Variants of a minibinder against a Botrytis CFEM domain protein

The target is an extracellular membrane CFEM domain-containing protein from Botrytis, possibly a single domain of it.

Target sequence: MKFIYFGFLLAATTAYACGDNAYRCKNPDKSVDEMWQVTHKICNNLQEDDCYCSHWAEYYCDPYGGNIGKFKQQCEDEGENWYWSEC

Starting binder: MSAKEKKKLKREMIRIVKKRAMEALDEYERTGDPEILRREAEEFIEIMRVVLGLSEEDVEELERVMFGDDELSEAEKFRKFMNLLEDIAMKQ

Predicted structure:
């Protein structure tokens, strides 16, 4: 049961499809994995969900309400070359 | 124009260009015609050159990503092109 549940959870870790108001953090000097780690960290801290953006084939954060502004600001707070990007 | 106003203008232009890019990707997936993506990329380079004043090196890199001969599909090249375009625009 745990093994099947674990395998099912790994398959289900694929995020739902993003809507119009999904964002990620980008830095041209960082790898895709590093940018994702930053996006995921901020998204989790805001208690929001990941989503998959099929337009750009990347994982994004799906923040709601005031957390949209917080996500954007926290991307930029990571450093001078960090910015936010829309799905 | 202030730095704040320039950043806002860049984001609005990128938003418009990305919306057109998403429409081009949708049409490419419907038709299978890679020229849709190639023509959009050429237009986006010209738009950004005129509005933002891209360096010769930036234009050459954008062209290499989109028009280079590699193993990536046309859609994958176009997504990489759009990501690079956004990076270049936001660094300025």
């Amino acid at each position: 049961m745990k093994f099947i549940y674990f395998g099912f959870l790994l398959a289900a870790t694929t995020a739902y499809a993003c809507g119009d108001n999904a964002y990620r953090c980008k830095n041209p000097d960082k790898s895709v994995d590093e940018m994702w780690q930053v996006t995921h960290k901020i998204c989790n801290n805001l208690q929001e969900d990941d989503c998959y953006c099929s337009h750009w084939a990347e994982y994004y954060c799906d923040p709601y309400g005031g957390n949209i502004g917080k996500f954007k600001q926290q991307c930029e707070d990571e450093g001078e070359n960090w910015y936010w990007s829309e799905c | 124009m202030s730095a704040k106003e320039k950043k806002k203008l860049k984001r609005e232009m990128i938003r418009i260009v990305k919306k057109r890019a998403m429409e081009a990707l949708d049409e490419y997936e419907r038709t299978g015609d890679p020229e849709i993506l190639r023509r959009e990329a050429e237009e986006f380079i010209e738009i950004m050159r005129v509005v933002l004043g891209l360096s010769e090196e930036d234009v050459e890199e954008l062209e290499r990503v989109m028009f280079g001969d590699d193993e990536l599909s046309e859609a994958e090249k176009f997504r990489k092109f759009m990501n690079l375009l956004e990076d270049i625009a936001m660094k300025q």

Every structure and binding outcome here comes from computation, not measurement.

Variant 1. Introduced into the binder, L25I lowers the predicted affinity. Leucine and isoleucine both only graze target H55 and W56 from helix 1, but binder N83 loses its hydrogen bonds to target R24 and K26. Branching nearer the backbone may shift how the helices sit. The starting binder remains the working design.

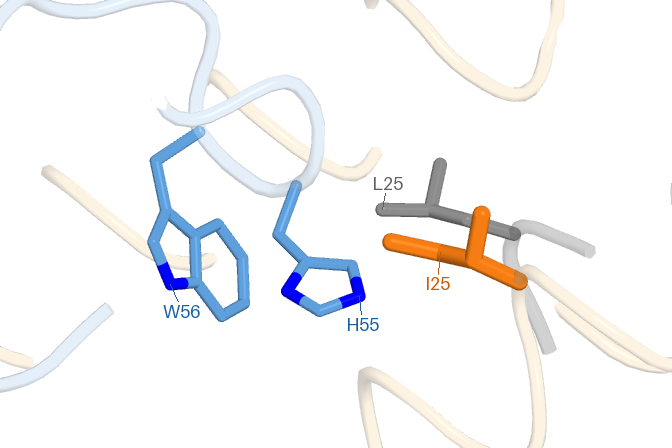
L25I beside target H55 and W56, with the old side chain gray, the new one orange and target residues blue. Here and below, any dashes link polar atoms that lie close in one sampled model; the text follows the consensus of the predictions, so the two can differ.

Variant 2. The binder is altered by E86Y, and its modelled grip loosens sharply. On helix 4, the glutamate forms a salt bridge with target K26, rests against Y83 and hydrogen-bonds to S85. The tyrosine variant cannot be placed reliably, so its contacts are unknown, though losing the charge that pairs with K26 is a plausible cause. The swap is dropped.

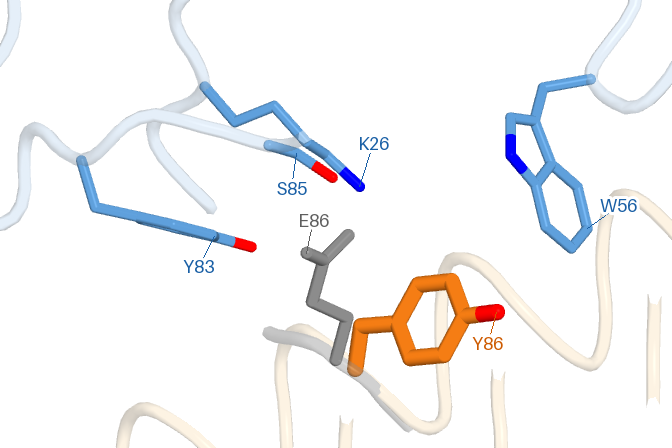
Binder E86Y with target K26, W56, Y83 and S85.

Variant 3. The computed binding call for M22A+K91R is a gain. Alanine keeps methionine's contact with target H55 but gives up W56. Arginine still lies against target P28 and adds a hydrogen bond to its backbone. Elsewhere, binder K7 and R11 pick up polar contacts around target E80, while R11, K18 and N83 each shed a contact. Neither swap can be credited alone, and both enter the working design.

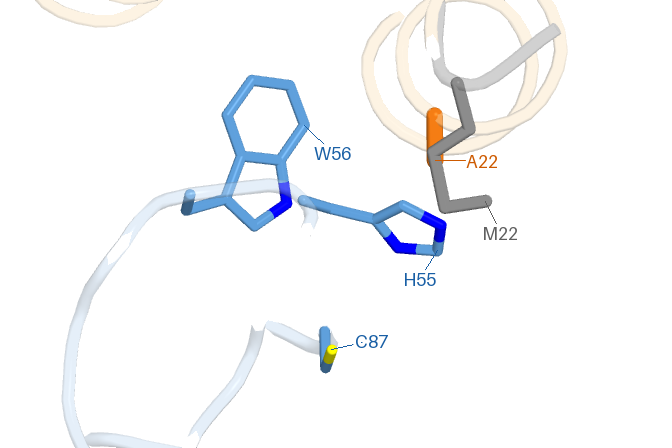
M22A with target H55, W56 and C87.

Variant 4. With K18R+E86M introduced, predicted affinity falls. Arginine adds a hydrogen bond to target Y60 but, like lysine, holds a positive charge near target K26. Methionine makes no lasting contact, forfeiting the salt bridge to K26 and the hydrogen bond to target Y83. Leaving two positive charges without their acidic neighbour probably hurts. Neither swap is kept.

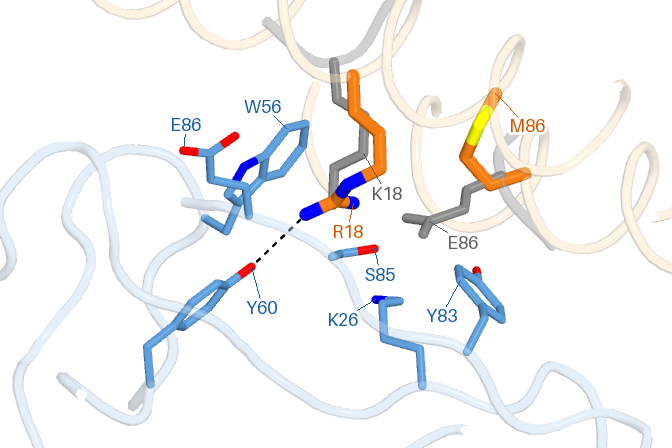
Binder K18R+E86M with target K26, W56, Y60, Y83, S85 and E86.

Variant 5. A22K gives a weaker computed affinity. Lysine reaches beyond target H55 to W56 and C87, hydrogen-bonding to the C87 backbone. Farther along helix 1, however, binder K7 and R11 lose their links to target E80 and N81. A long side chain here may reposition the helix, trading one set of contacts for another. Alanine stays.

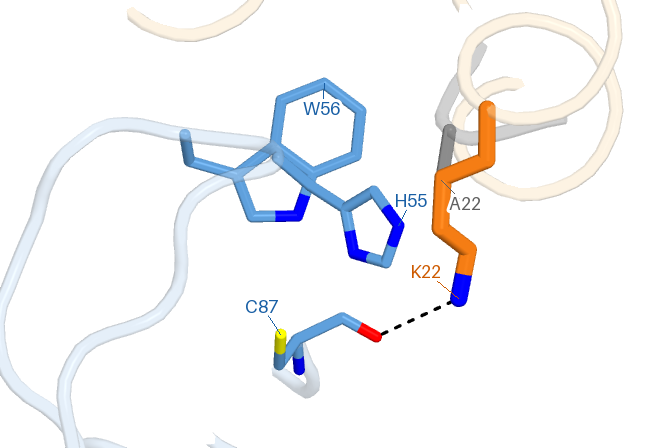
A22K with target H55, W56 and C87.

Variant 6. K7M+R11Y loosens the binder's predicted hold. Methionine only brushes target N81, where lysine has a hydrogen bond along with a salt bridge to E80. Tyrosine keeps arginine's contact with target Y83 but loses its bonds to the E80 and W82 backbones. Removing both positive charges beside an acidic patch may explain the loss, and the pair is discarded.

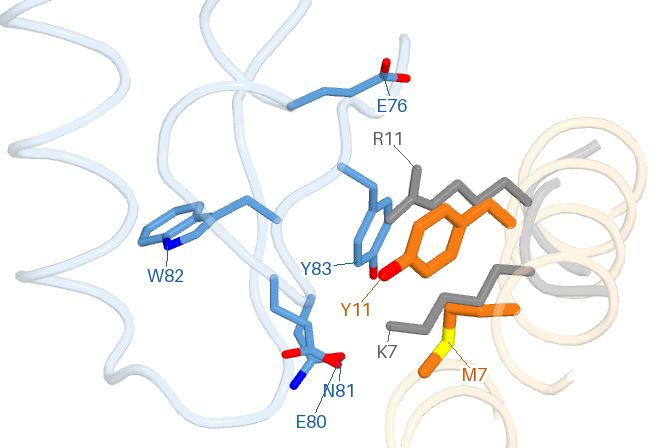
K7M+R11Y with target E76, E80, N81, W82 and Y83.

Variant 7. For L62A, the modelled result is a gain in binding. Position 62 is on helix 3, and neither side chain has a lasting contact with the target. Binder R79 newly rests against target A57, so the effect may be indirect, but the contacts offer little explanation. L62A joins the working design.

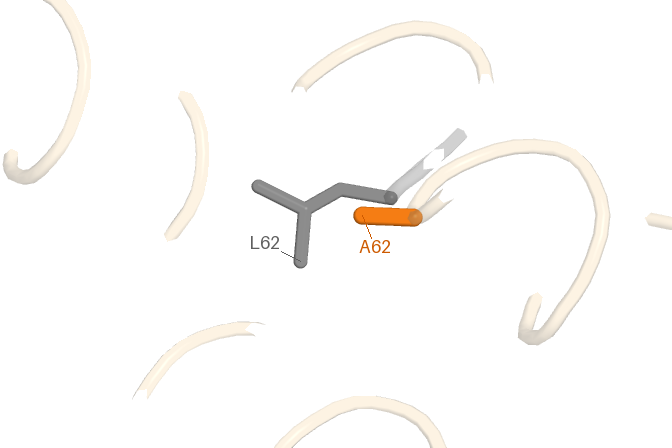
L62A, with no target residue near enough to draw.

Variant 8. With R11Q in place, predicted affinity holds steady. Glutamine keeps the contact with target Y83 and loses the hydrogen bond to the E80 backbone. Binder K8 gains a salt bridge with target E76, which may compensate. The working design keeps R11.

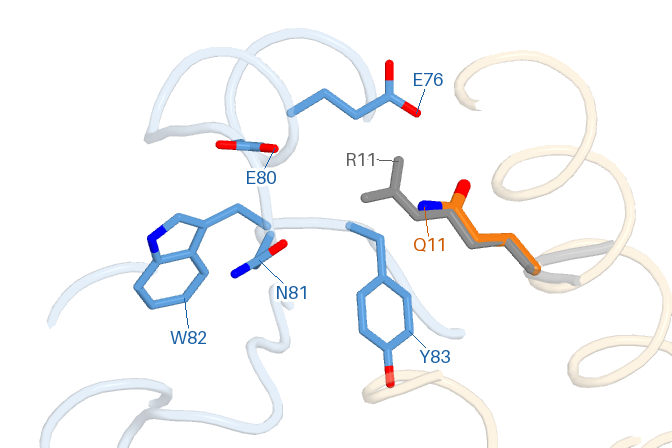
R11Q with target E76, E80, N81, W82 and Y83.

Variant 9. Introduced together, R15I+R79E severely compromise the computed affinity. Isoleucine still lies against target W84 but cannot make arginine's hydrogen bond to its backbone. Glutamate touches only target H55, whereas R79 bonds to the S54 and H55 backbones and lies against W56 and A57. Backbone carbonyls need a donor, which neither new side chain supplies. The blame cannot be divided, and both swaps are dropped.

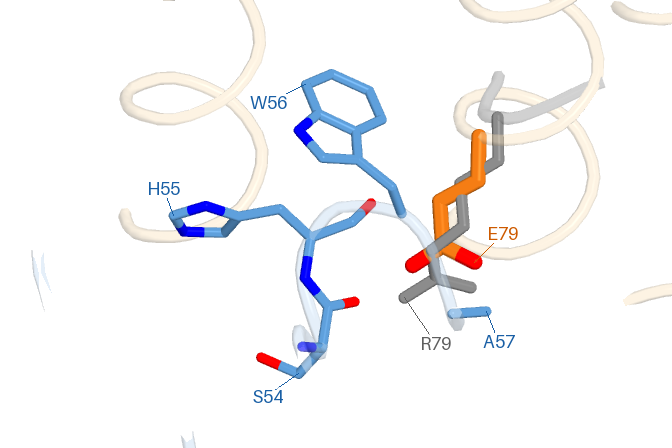
R79E with target S54, H55, W56 and A57.

Variant 10. The binder is altered by K7R+L9F, and its predicted grip stays much as it was. Arginine preserves the salt bridge with target E80, though the hydrogen bond to N81 goes. Position 9 makes no lasting target contact with either side chain. Either basic residue seems to serve at position 7, and the working design is unchanged.

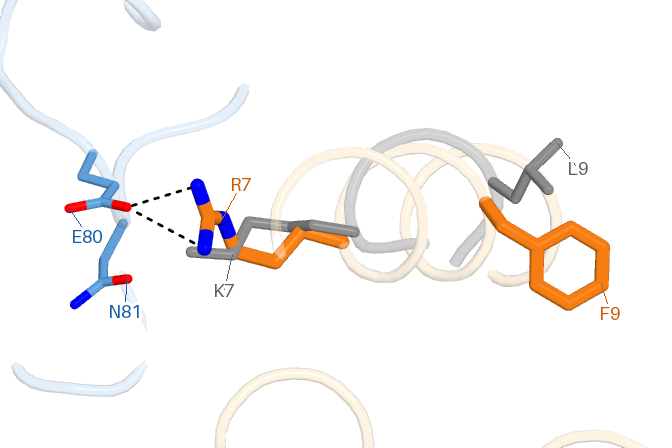
K7R+L9F with target E80 and N81.

Variant 11. The predicted call for K18M+A89V is a gain. Methionine keeps lysine's contact with target W56, gives up a hydrogen bond to S85 and removes the positive charge near K26. Binder N83 gains a hydrogen bond to that target lysine. Position 89 has no stable target contact before or after. Relief of repulsion is a reasonable inference, although valine may contribute. Both swaps are carried forward.

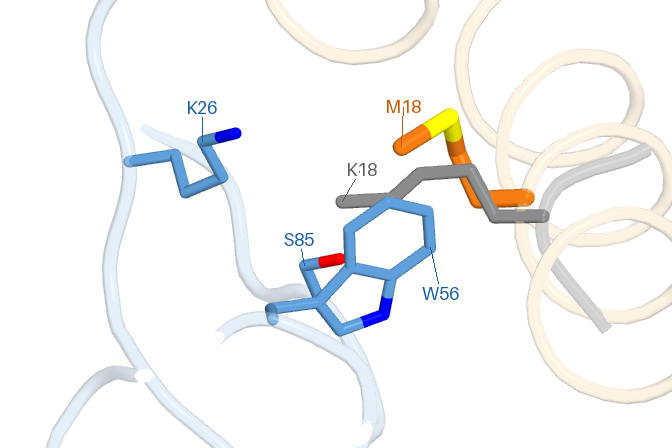
K18M with target K26, W56 and S85.

Variant 12. With K7R+R11Q introduced, modelled affinity is about level. Arginine at position 7 maintains the salt bridge with target E80. Glutamine retains contact with target Y83 but loses R11's salt bridge to E76 and its bonds to the E80 and W82 backbones. These links appear dispensable, at least while position 7 is positive. The pair is not adopted.

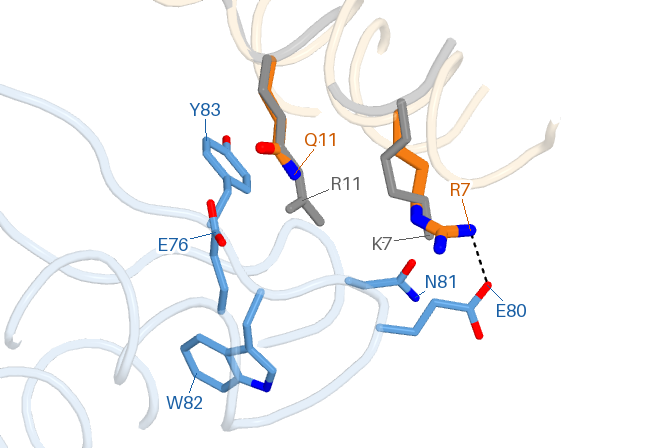
K7R+R11Q with target E76, E80, N81, W82 and Y83.

Variant 13. R15K reduces the predicted affinity. Lysine preserves the charge and the contact with target W84, but the hydrogen bond to the W84 backbone disappears. This suggests that the reach and geometry of arginine's guanidinium group matter beyond its charge. R15 stays.

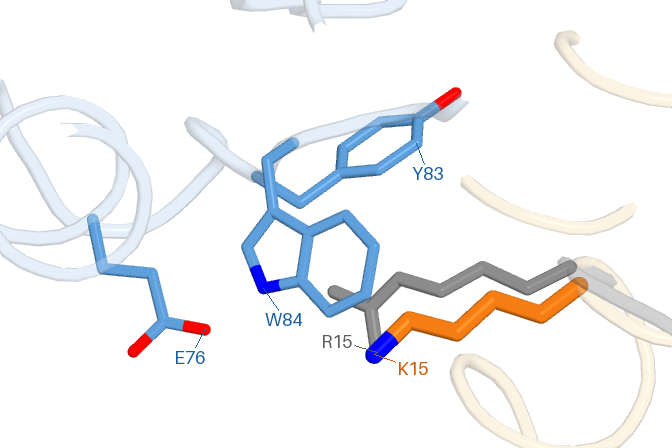
R15K with target E76, Y83 and W84.

Variant 14. D26E leaves the computed grip essentially unchanged. Aspartate lies against target H55 and hydrogen-bonds to it, while the longer glutamate only skims it. Binder A22 gains contact with target W56. The hydrogen bond seems to be a minor or replaceable contribution, and the working design keeps D26.

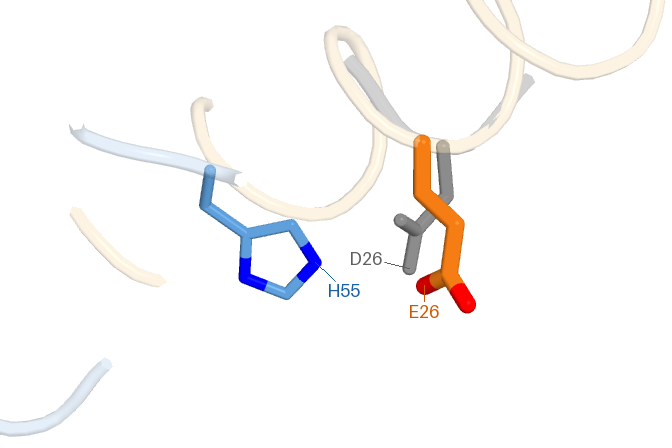
D26E beside target H55.

Variant 15. The modelled call for E86M is a large loss. Methionine scarcely reaches target Y83, losing the hydrogen bond to it and the salt bridge with K26. Binder R11 also loses its contacts with target E80, W82 and Y83. Made alone here, the swap agrees with variants 2 and 4 in pointing to the carboxylate as an anchor. Glutamate stays.

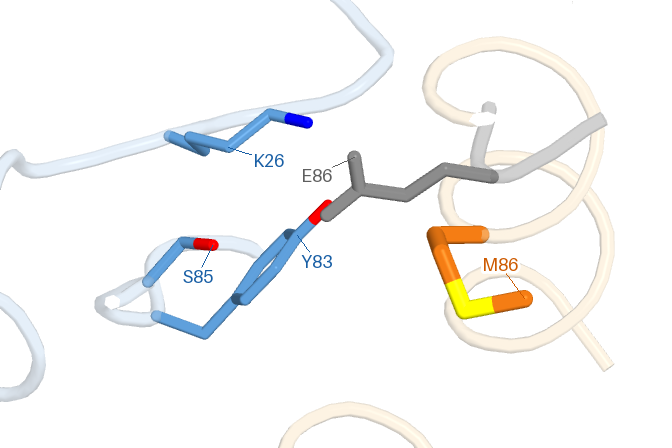
Binder E86M with target K26, Y83 and S85.

Variant 16. With R15T introduced, predicted affinity drops. Threonine only grazes target W84 and E86, and seems too short to replace arginine's packing or backbone hydrogen bond at W84. Binder R11 also loses its backbone bonds, and M90 loses contact with target P28. The swap is set aside.

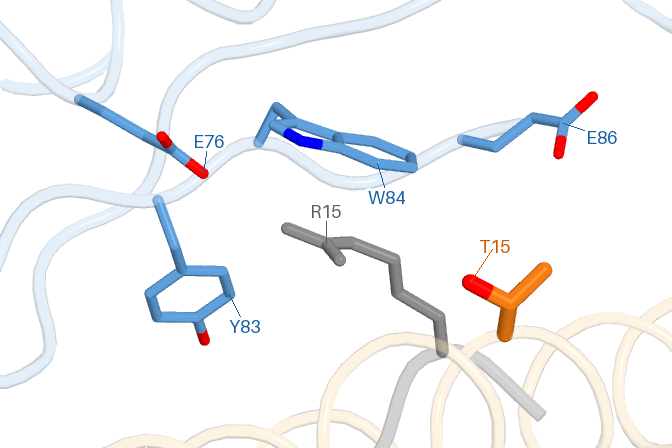
R15T with target E76, Y83, W84 and E86.

Variant 17. R11K+R15F gives a lower computed affinity. Lysine keeps only the salt bridge to target E76. Phenylalanine lies against target W84 and E86 but offers no donor to the W84 backbone. Since position 11 tolerates glutamine, position 15 is the likelier cause, though this pair cannot establish it. Both arginines stay.

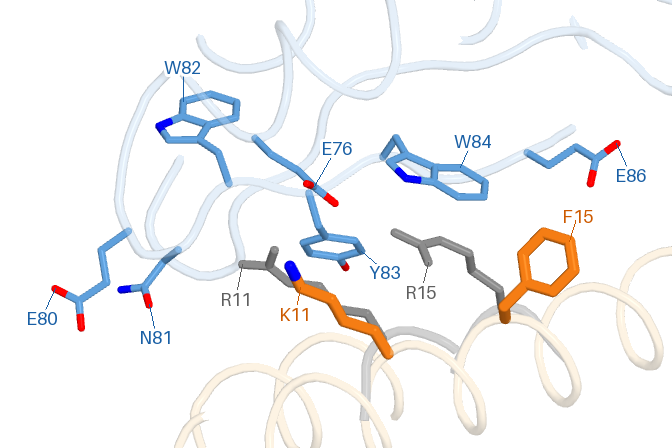
R11K+R15F with target E76, E80, N81, W82, Y83, W84 and E86.

Variant 18. R30A leaves the predicted hold about the same. Neither side chain at this helix 1 position makes lasting contact with the target, consistent with the lack of effect. It is not carried forward.

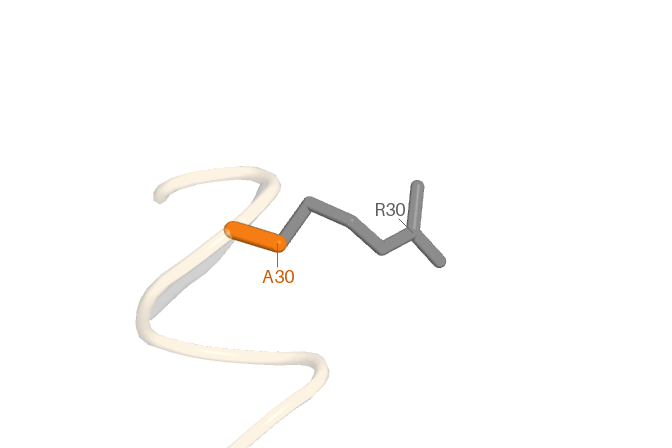
R30A, with no target residue close enough to show.

The best design overall is variant 11, carrying K18M+M22A+L62A+A89V+K91R. Its interface is confidently modelled, and its predicted binding is far better than that of the starting binder.

Final sequence: MSAKEKKKLKREMIRIVMKRAAEALDEYERTGDPEILRREAEEFIEIMRVVLGLSEEDVEEAERVMFGDDELSEAEKFRKFMNLLEDIVMRQ

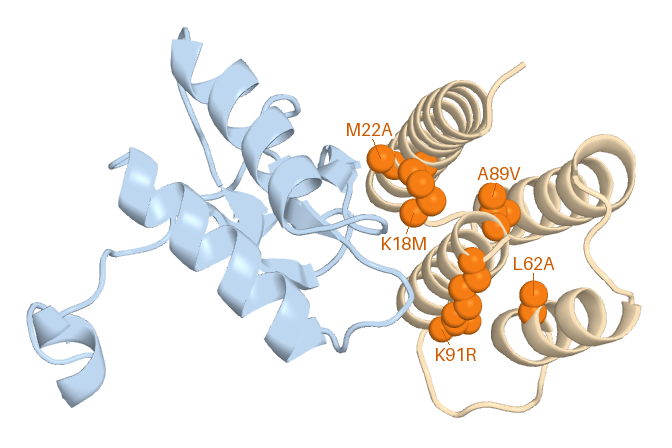
The final complex, with the target pale blue, the binder pale orange and the changed side chains as orange spheres.

The predictions favor a binder that meets this target with helices 1 and 4. The clearest preferences are glutamate at binder position 86, pairing with target K26 and Y83, and arginine at 15, bonding to the target W84 backbone. Arginine at 79, bonding to the target S54 and H55 backbones, also looks worth keeping, though it is changed only as part of a pair.

Around target H55 and W56, the favored binder surface is largely nonpolar: M18, a small A22, L25 and M82. At target P28, binder R91 adds a backbone hydrogen bond and a salt bridge to neighbouring D29. The evidence for M18 and R91 comes from paired swaps. Near target E80, either lysine or arginine suits binder position 7, and position 11 accepts glutamine. Alanine is favored over leucine at 62 for reasons that remain unclear.

The predictions argue against removing the acid at binder position 86, replacing R15 even with lysine, putting lysine at 22 or isoleucine at 25, and neutralizing positions 7 and 11 together. A positive charge close to target K26 is probably also best avoided.